# Designing a minibinder against a disulphide oxidoreductase dimerisation domain

The target was a protein from Bacilli containing a pyridine nucleotide-disulphide oxidoreductase dimerisation domain. Its site comprised a strand edge, neighbouring loops and a helix face. All structures and binding outcomes here were computed, and none was measured experimentally.

Target sequence: MDTLKQKQKAEGIEIVAAKFPFAANGRALSLDATDGFMKMITRKEDGLVIGAQIAGVGASDMISELSLAIEAGVTAEDIAMTIHAHPTLGEITMETAEVAIGSPIHIVK

Starting binder, 91 residues: ESLYELPNRLVRAAYGPDIPVLTEEEFKRHPVAGAYRIPPEAEPQIPPELLDRVQRYRVRAEDGRTLTYRIQVRRLPPARPGYLLTAAVEQ

The predicted pose of the binder on its target:
Amino acid sequence: MDTLKQKQKAEGIEIVAAKFPFAANGRALSLDATDGFMKMITRKEDGLVIGAQIAGVGASDMISELSLAIEAGVTAEDIAMTIHAHPTLGEITMETAEVAIGSPIHIVK
Amino acid sequence: ESLYELPNRLVRAAYGPDIPVLTEEEFKRHPVAGAYRIPPEAEPQIPPELLDRVQRYRVRAEDGRTLTYRIQVRRLPPARPGYLLTAAVEQ
């Protein structure tokens, strides 16, 4: 009784949604695998990663980094400051996090 | 009806209608994967079958392939209470 209704009253947690297209990643270009994107969803208050969506080649492989980030309480800033191997599709995660830390405060549609 | 829509309904129930979700067209056009933290307050919104076992469903892709998606909810460690919702295409 007291859980769902209280959550709905607290609805409106500010989020940042950041999107990065595969077409902007050099490894995706070299593989001719540019149809796709990553979205990273973070809490505005502290940058905590709360969600991610990946569409495109390698999506199932790349979601593991985001799953770990969510489980471990990782922020977008942590991801953006982590060196990722170059050139790789995995850099999309770092690049999406960079968008997130520079994104506007508004909830993304 | 379709099980691939279930993760989107749960995410919107947890975070409201403005949270970005993948569309049916994206599920059909691409191999996709998603992950979301579900806060503990949203536990009543989690279908019981997802709490106990992985769900699988099939999607006919635009190129004629049939893709199998795995949907799973797993309890997060007590230090960061809540659930991890994962939806991903199986290779």
């Amino acid at each position: 009784m007291d859980t769902l209704k209280q959550k709905q009253k607290a609805e409106g947690i500010e989020i940042v949604a950041a999107k990065f297209p595969f077409a902007a990643n050099g490894r995706a270009l070299s593989l001719d695998a540019t149809d796709g994107f990553m979205k990273m969803i973070t809490r505005k208050e502290d940058g905590l990663v709360i969600g991610a969506q990946i569409a495109g080649v390698g999506a199932s492989d790349m979601i593991s980094e985001l799953s770990l980030a969510i489980e471990a309480g990782v922020t977008a800033e942590d991801i953006a400051m982590t060196i990722h191997a170059h050139p790789t599709l995995g850099e999309i995660t770092m690049e999406t996090a960079e968008v997130a830390i520079g994104s506007p405060i508004h909830i993304v549609k | 009806e379709s099980l691939y829509e279930l993760p989107n309904r749960l995410v919107r129930a947890a975070y409201g209608p403005d949270i970005p979700v993948l569309t049916e067209e994206e599920f059909k056009r691409h191999p996709v994967a998603g992950a979301y933290r579900i806060p503990p307050e949203a536990e009543p919104q989690i279908p019981p079958e997802l709490l106990d076992r992985v769900q699988r469903y099939r999607v006919r892709a635009e190129d004629g392939r049939t893709l199998t998606y795995r949907i799973q909810v797993r309890r997060l460690p007590p230090a960061r209470p809540g659930y991890l919702l994962t939806a991903a295409v199986e290779q």

Each variant was compared with the parent sequence, the best design at that point. Mutations always refer to the binder.

## The rim of the interface

In P17H+P20L+R74H, Pro17 had been free of steady contacts, Pro20 had touched target Ile41 and Gln53, and Arg74 had formed a salt bridge with target Glu71. Carrying these mutations, the binder was predicted to be no different from the parent sequence. His17 reached target Ile15, Leu20 packed on Gln53 and His74 hydrogen-bonded to Glu71, perhaps offsetting the lost contacts.

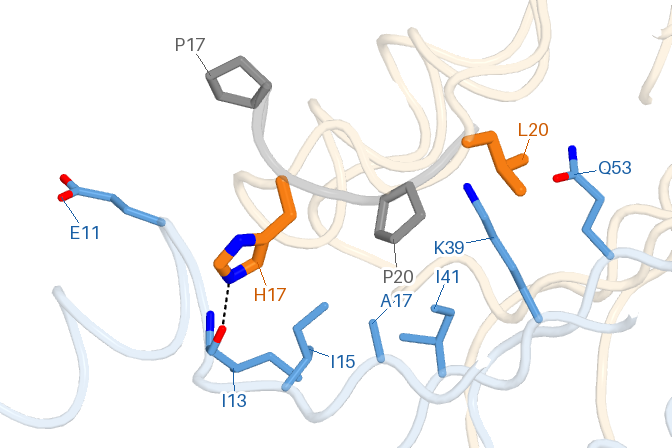
P20L and P17H near target Ile15, Ile41 and Gln53, with old side chains gray, new ones orange and target residues blue. Only one of the repeated predictions is pictured each time, with dashes for its possible hydrogen bonds; the discussion ignores those that don't recur across predictions.

A14R+P31H+G34V replaced Pro31, which lay on target Gly56, and two residues with little or no contact. Predicted binding held. His31 lost the packing but kept the backbone hydrogen bond to Gly56, which needs no particular side chain, while Val34 met target Gln53.

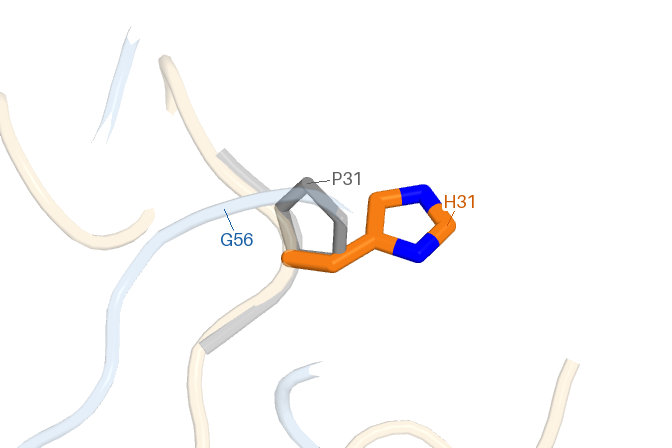
P31H beside target Gly56.

R29L+P77L altered Arg29, salt-bridged to target Asp35, and Pro77, packed on target Glu71. Against the target, this variant was expected to perform on par with the parent sequence. Leu29 settled on target Ala55 and Leu77 added a backbone hydrogen bond to Glu71, so the bridge appeared replaceable.

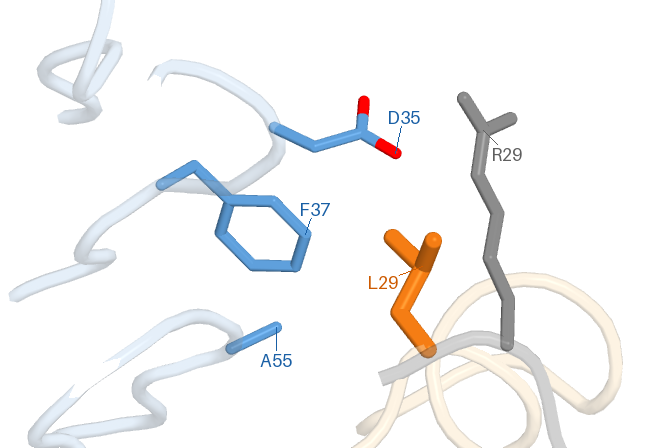
R29L near target Asp35, Phe37 and Ala55.

P20K+P39R exchanged the contact-free Pro39 and Pro20, which packed on target Ile41 and hydrogen-bonded through its backbone to target Gln53. Modelled recognition was far poorer than in the parent sequence. Both new side chains merely grazed the target. Losing two rigid prolines may have loosened the loops, and Lys20 brought a like charge near target Lys39.

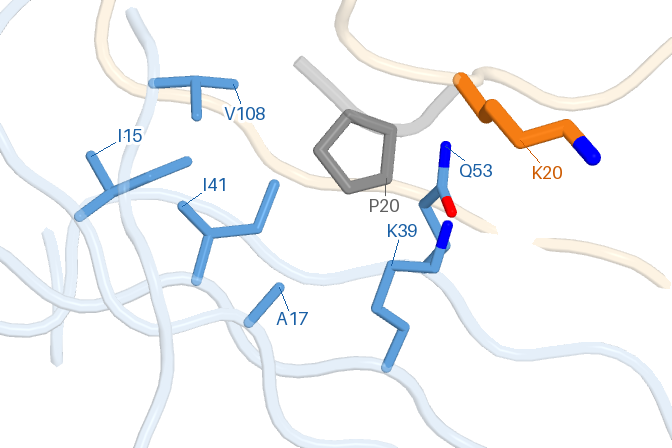
P20K near target Lys39, Ile41 and Gln53.

## The central strand and its flanking loops

Y4S+H30F changed Tyr4, which had no steady contact, and His30, which rested on target Asp35 and Ala55. Binding was expected to increase relative to the parent sequence. Phe30 also covered target Gly36, where the absence of a side chain leaves room for a flat ring. Ser4 made no contact, so Phe30 was the likelier cause, though it was not isolated. Both mutations were carried forward.

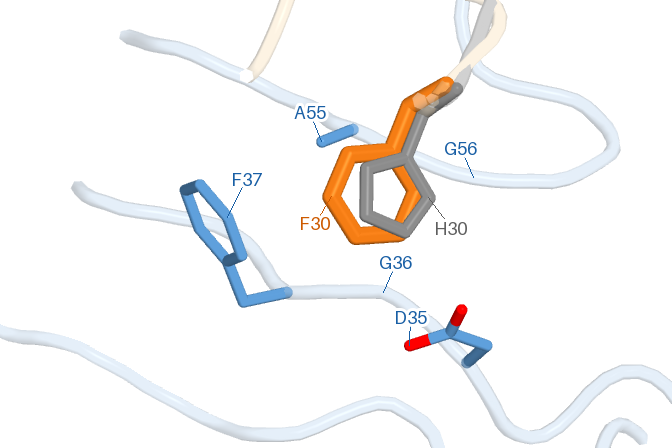
H30F near target Asp35, Gly36 and Ala55.

In Y15F+P31D+R80V, Tyr15 had touched target Ile13 and Ile50, Pro31 target Gly56, and Arg80 target Ala72 and the Glu71 backbone. With these mutations in place, modelled engagement was worse than by the parent sequence. Phe15 lost Ile13, Asp31 kept only its backbone bond, and Val80 could not supply arginine's hydrogen bond. Any of these losses might have mattered.

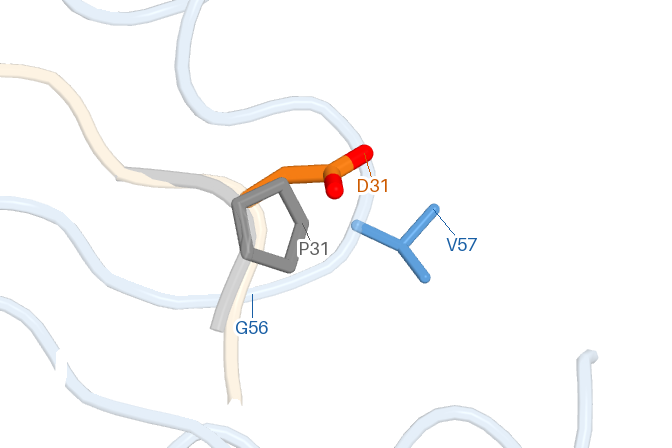
P31D beside target Gly56 and Val57.

A13I+E26A+Y36R replaced the contact-free Ala13, Glu26 on target Phe37, and Tyr36, which covered target Ile41 and Gly51 and hydrogen-bonded to Gln53. Carrying them, the binder was predicted to be far weaker than the parent sequence. Ala26 lost contact and Arg36 only brushed the surface. A flexible, charged chain was probably a poor substitute for a ring on this largely nonpolar patch.

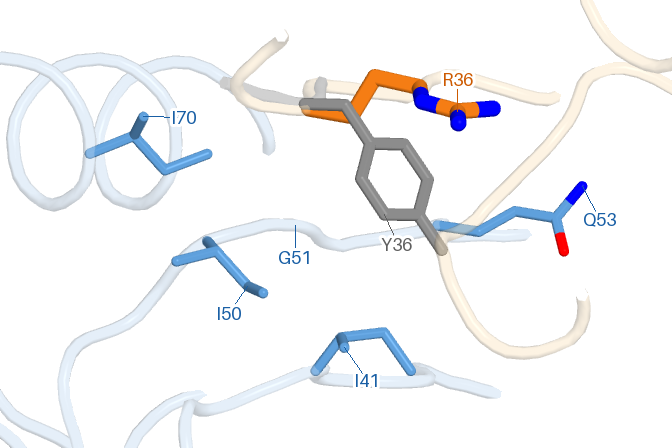
Y36R near target Ile41, Ile50, Gly51 and Gln53.

I19V+A35S+Y36H changed the same tyrosine, Ile19 on target Ile15, and Ala35, which touched target Ala52 and Ile63. Predicted binding stayed about level. Val19 kept its contact, and His36 retained Gly51 and Gln53 but lost Ile41. A new hydrogen bond from Ser35 to target Ser67 may have compensated.

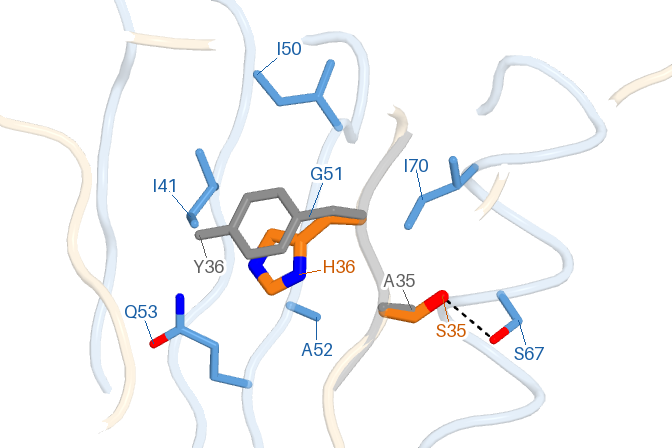
A35S and Y36H near target Gly51, Ala52, Gln53 and Ser67.

R29F+R74K+R80E replaced three arginines, the first bridged to target Asp35 and the others bonded to target Glu71. This variant was predicted to perform worse than the parent sequence. Lys74 kept its bridge, but Glu80 lost contact, plausibly repelled by Glu71. Phe29 took over the target's Asp35, Gly36 and Ala55 from binder Phe30, suggesting that two rings competed for one patch.

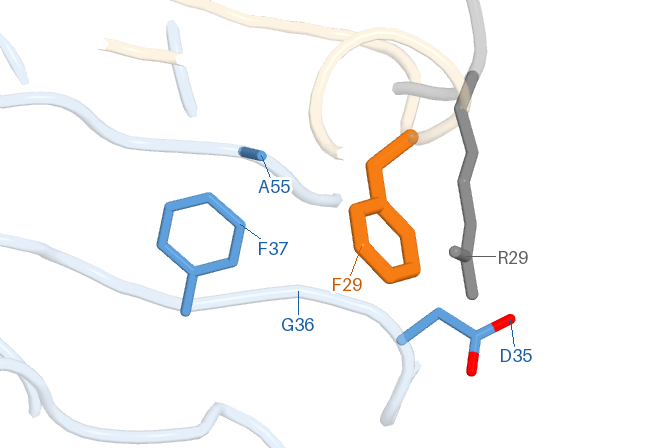
R29F near target Asp35, Gly36, Phe37 and Ala55.

A14T+P20E+F30Y altered the contact-free Ala14, Pro20 on target Ile41 and Gln53, and Phe30 on target Asp35, Gly36 and Ala55. Computed recognition was poorer than in the parent sequence. Yet Glu20 formed a salt bridge with target Lys39, and Tyr30 hydrogen-bonded to Asp35. Polar bonds must repay the cost of shedding water, and these perhaps could not also cover the loss of proline's contacts.

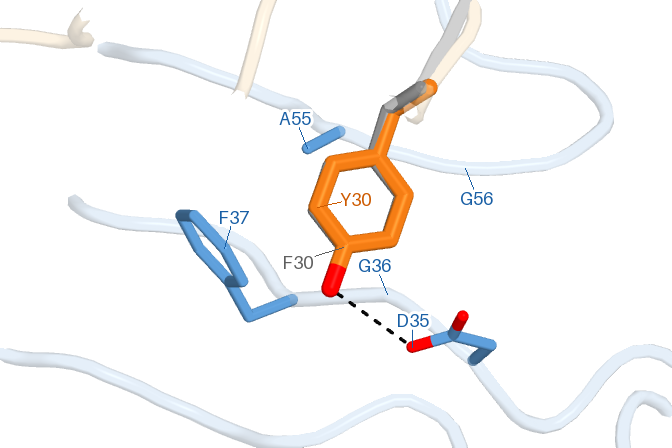
F30Y near target Asp35, Gly36, Phe37 and Ala55.

V21I+F30I+L84S changed that phenylalanine again, along with Val21, which grazed target Gln53, and Leu84, packed on target Ile70. Binding was expected to decrease relative to the parent sequence. Ile30 missed Gly36, and Ser84 traded Ile70 for a hydrogen bond to target Glu71. Reduced nonpolar coverage was a plausible cause.

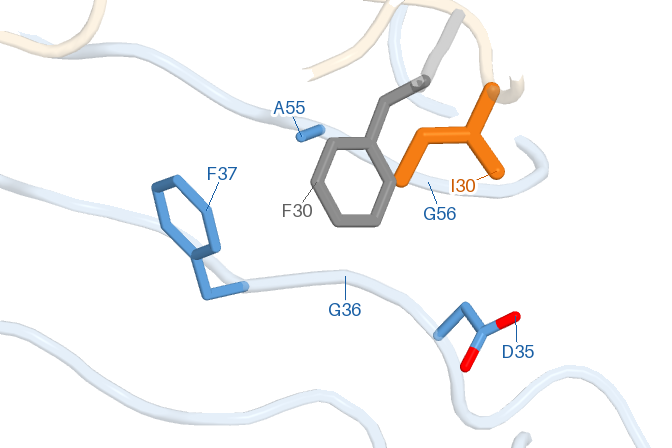
F30I near target Asp35, Gly36 and Ala55.

## Around the target's Gln53 and Ser60

In G34Q+Y36F+T66I, Gly34 had hardly touched the target, Thr66 had no steady contact, and Tyr36 had contacted target Ile41, Gly51 and Gln53. With these mutations in place, the target was predicted to be engaged better than by the parent sequence. Gln34 and Phe36 both packed on Gln53, and the ring kept its other partners, suggesting that the hydroxyl was dispensable. Ile66 made no contact. All three were retained.

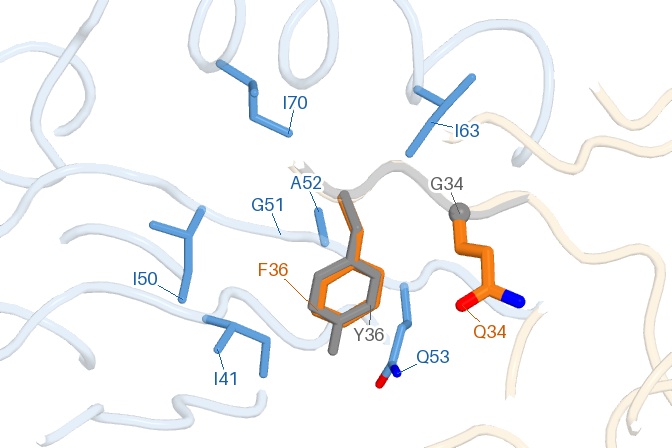
Y36F and G34Q near target Ile41, Gly51 and Gln53.

L22M+E26D+V89P replaced Leu22 on target Phe37 and Gln53, Glu26 on Phe37, and Val89, which skimmed target Ser60. The resulting binder was predicted to be stronger than the parent sequence. Met22 kept both contacts, Asp26 drew back, Pro89 packed on Ser60, and binder Phe30 reached target Gly56. The fit may have become closer, though no single mutation could be credited. This variant became the parent sequence.

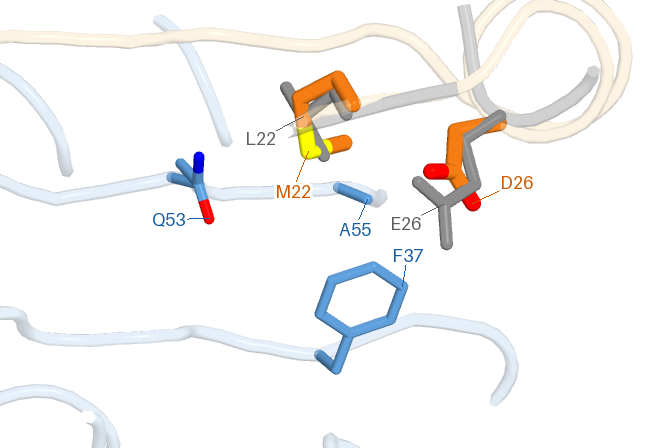
L22M and E26D near target Phe37, Gln53 and Ala55.

R29K+A33V+R37E altered Arg29, bridged to target Asp35, and two strand residues: Ala33, contacting target Ile54, Ala59 and Ile63, and Arg37, contacting target Ile50. Predicted binding worsened sharply. Lys29 lost the bridge, although Leu29 had earlier managed without it. Val33 touched more of the target, including Ser60, but binder Pro89 lost that contact, hinting at crowding. Glu37 kept its contacts, but its reversed charge might also have contributed.

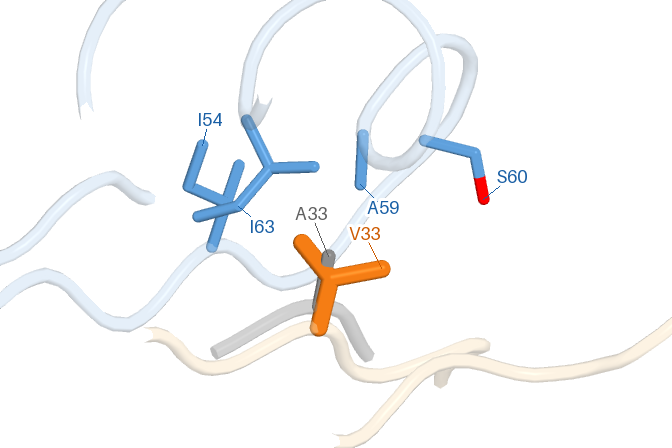
A33V near target Ile54, Ala59, Ser60 and Ile63.

V21T+M22S changed Val21, at the fringe of target Gln53, and Met22, packed on target Phe37 and Gln53. This variant was expected to perform worse than the parent sequence. Thr21 remained marginal, and Ser22, apparently too short, no longer reached Phe37.

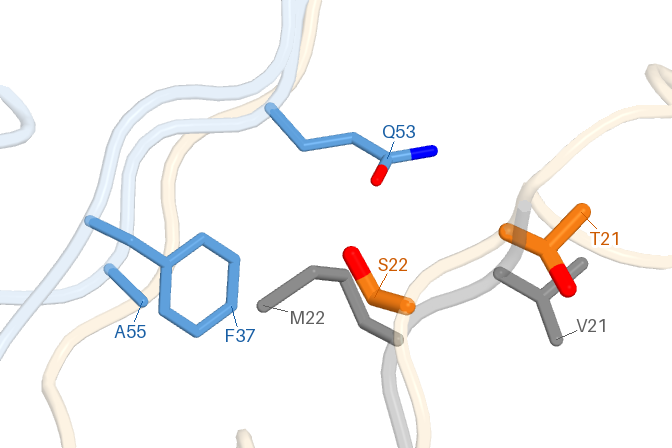
M22S and V21T near target Phe37 and Gln53.

M22Y+F36H+P89L replaced that methionine, Phe36 on target Ile41, Gly51 and Gln53, and Pro89 on target Ser60. Modelled recognition fell below that of the parent sequence. Tyr22 and Leu89 gained hydrogen bonds involving backbone atoms, but His36 kept only Gln53. Lost packing was a likely cause, and unlike the earlier His36 variant, this one had no Ser35 to help.

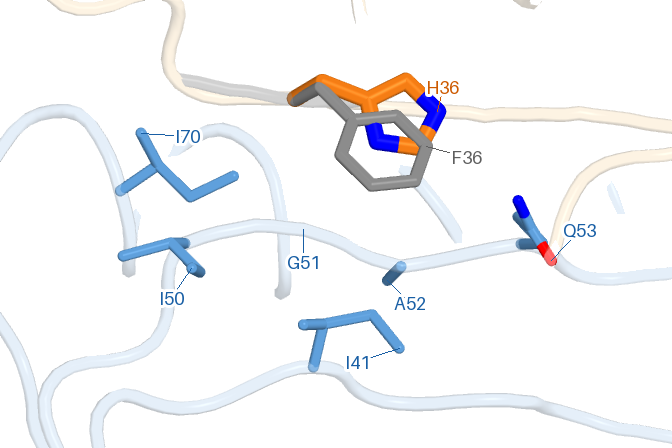
F36H near target Ile41, Gly51 and Gln53.

## What the target wants from a binder

The best design carried Y4S+L22M+E26D+H30F+G34Q+Y36F+T66I+V89P. Its modelled interface was confident, and it was predicted to bind far better than the starting binder.

Final sequence: ESLSELPNRLVRAAYGPDIPVMTEEDFKRFPVAQAFRIPPEAEPQIPPELLDRVQRYRVRAEDGRILTYRIQVRRLPPARPGYLLTAAPEQ

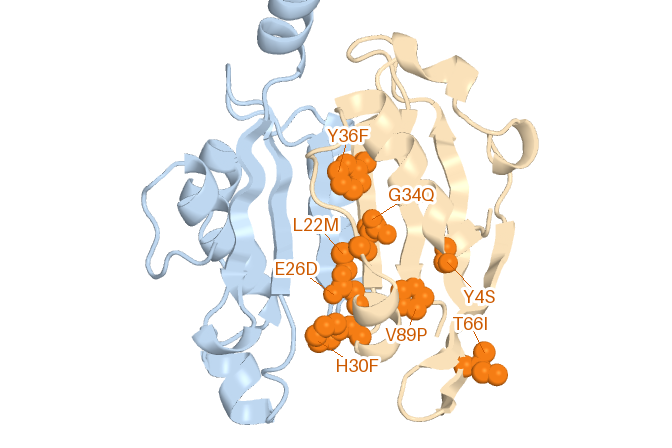
The final complex, with the target pale blue, the binder pale orange and side chains differing from the start as orange spheres.

The predictions favored a strand-like pairing in which binder positions 31, 33, 35 and 37 made backbone hydrogen bonds to target Gly56, Ile54, Ala52 and Ile50, with small side chains at 33 and 35. They favored phenylalanine at 30 over target Gly36 and Ala55, and at 36 over target Ile41 and Gly51. Methionine at 22 and glutamine at 34 packed on target Gln53, with prolines at 20 and 89 at the edges. Along the target's helix, the preferred design kept Leu84 on Ile70, and Arg74 and Arg80 at Glu71.

Because mutations came in groups, individual preferences remained inferences. The predictions argued against charge at binder positions 20 and 36, a second ring at 29, extra bulk at 33, a short side chain at 22, removal of Arg80, and trading nonpolar packing for additional polar bonds.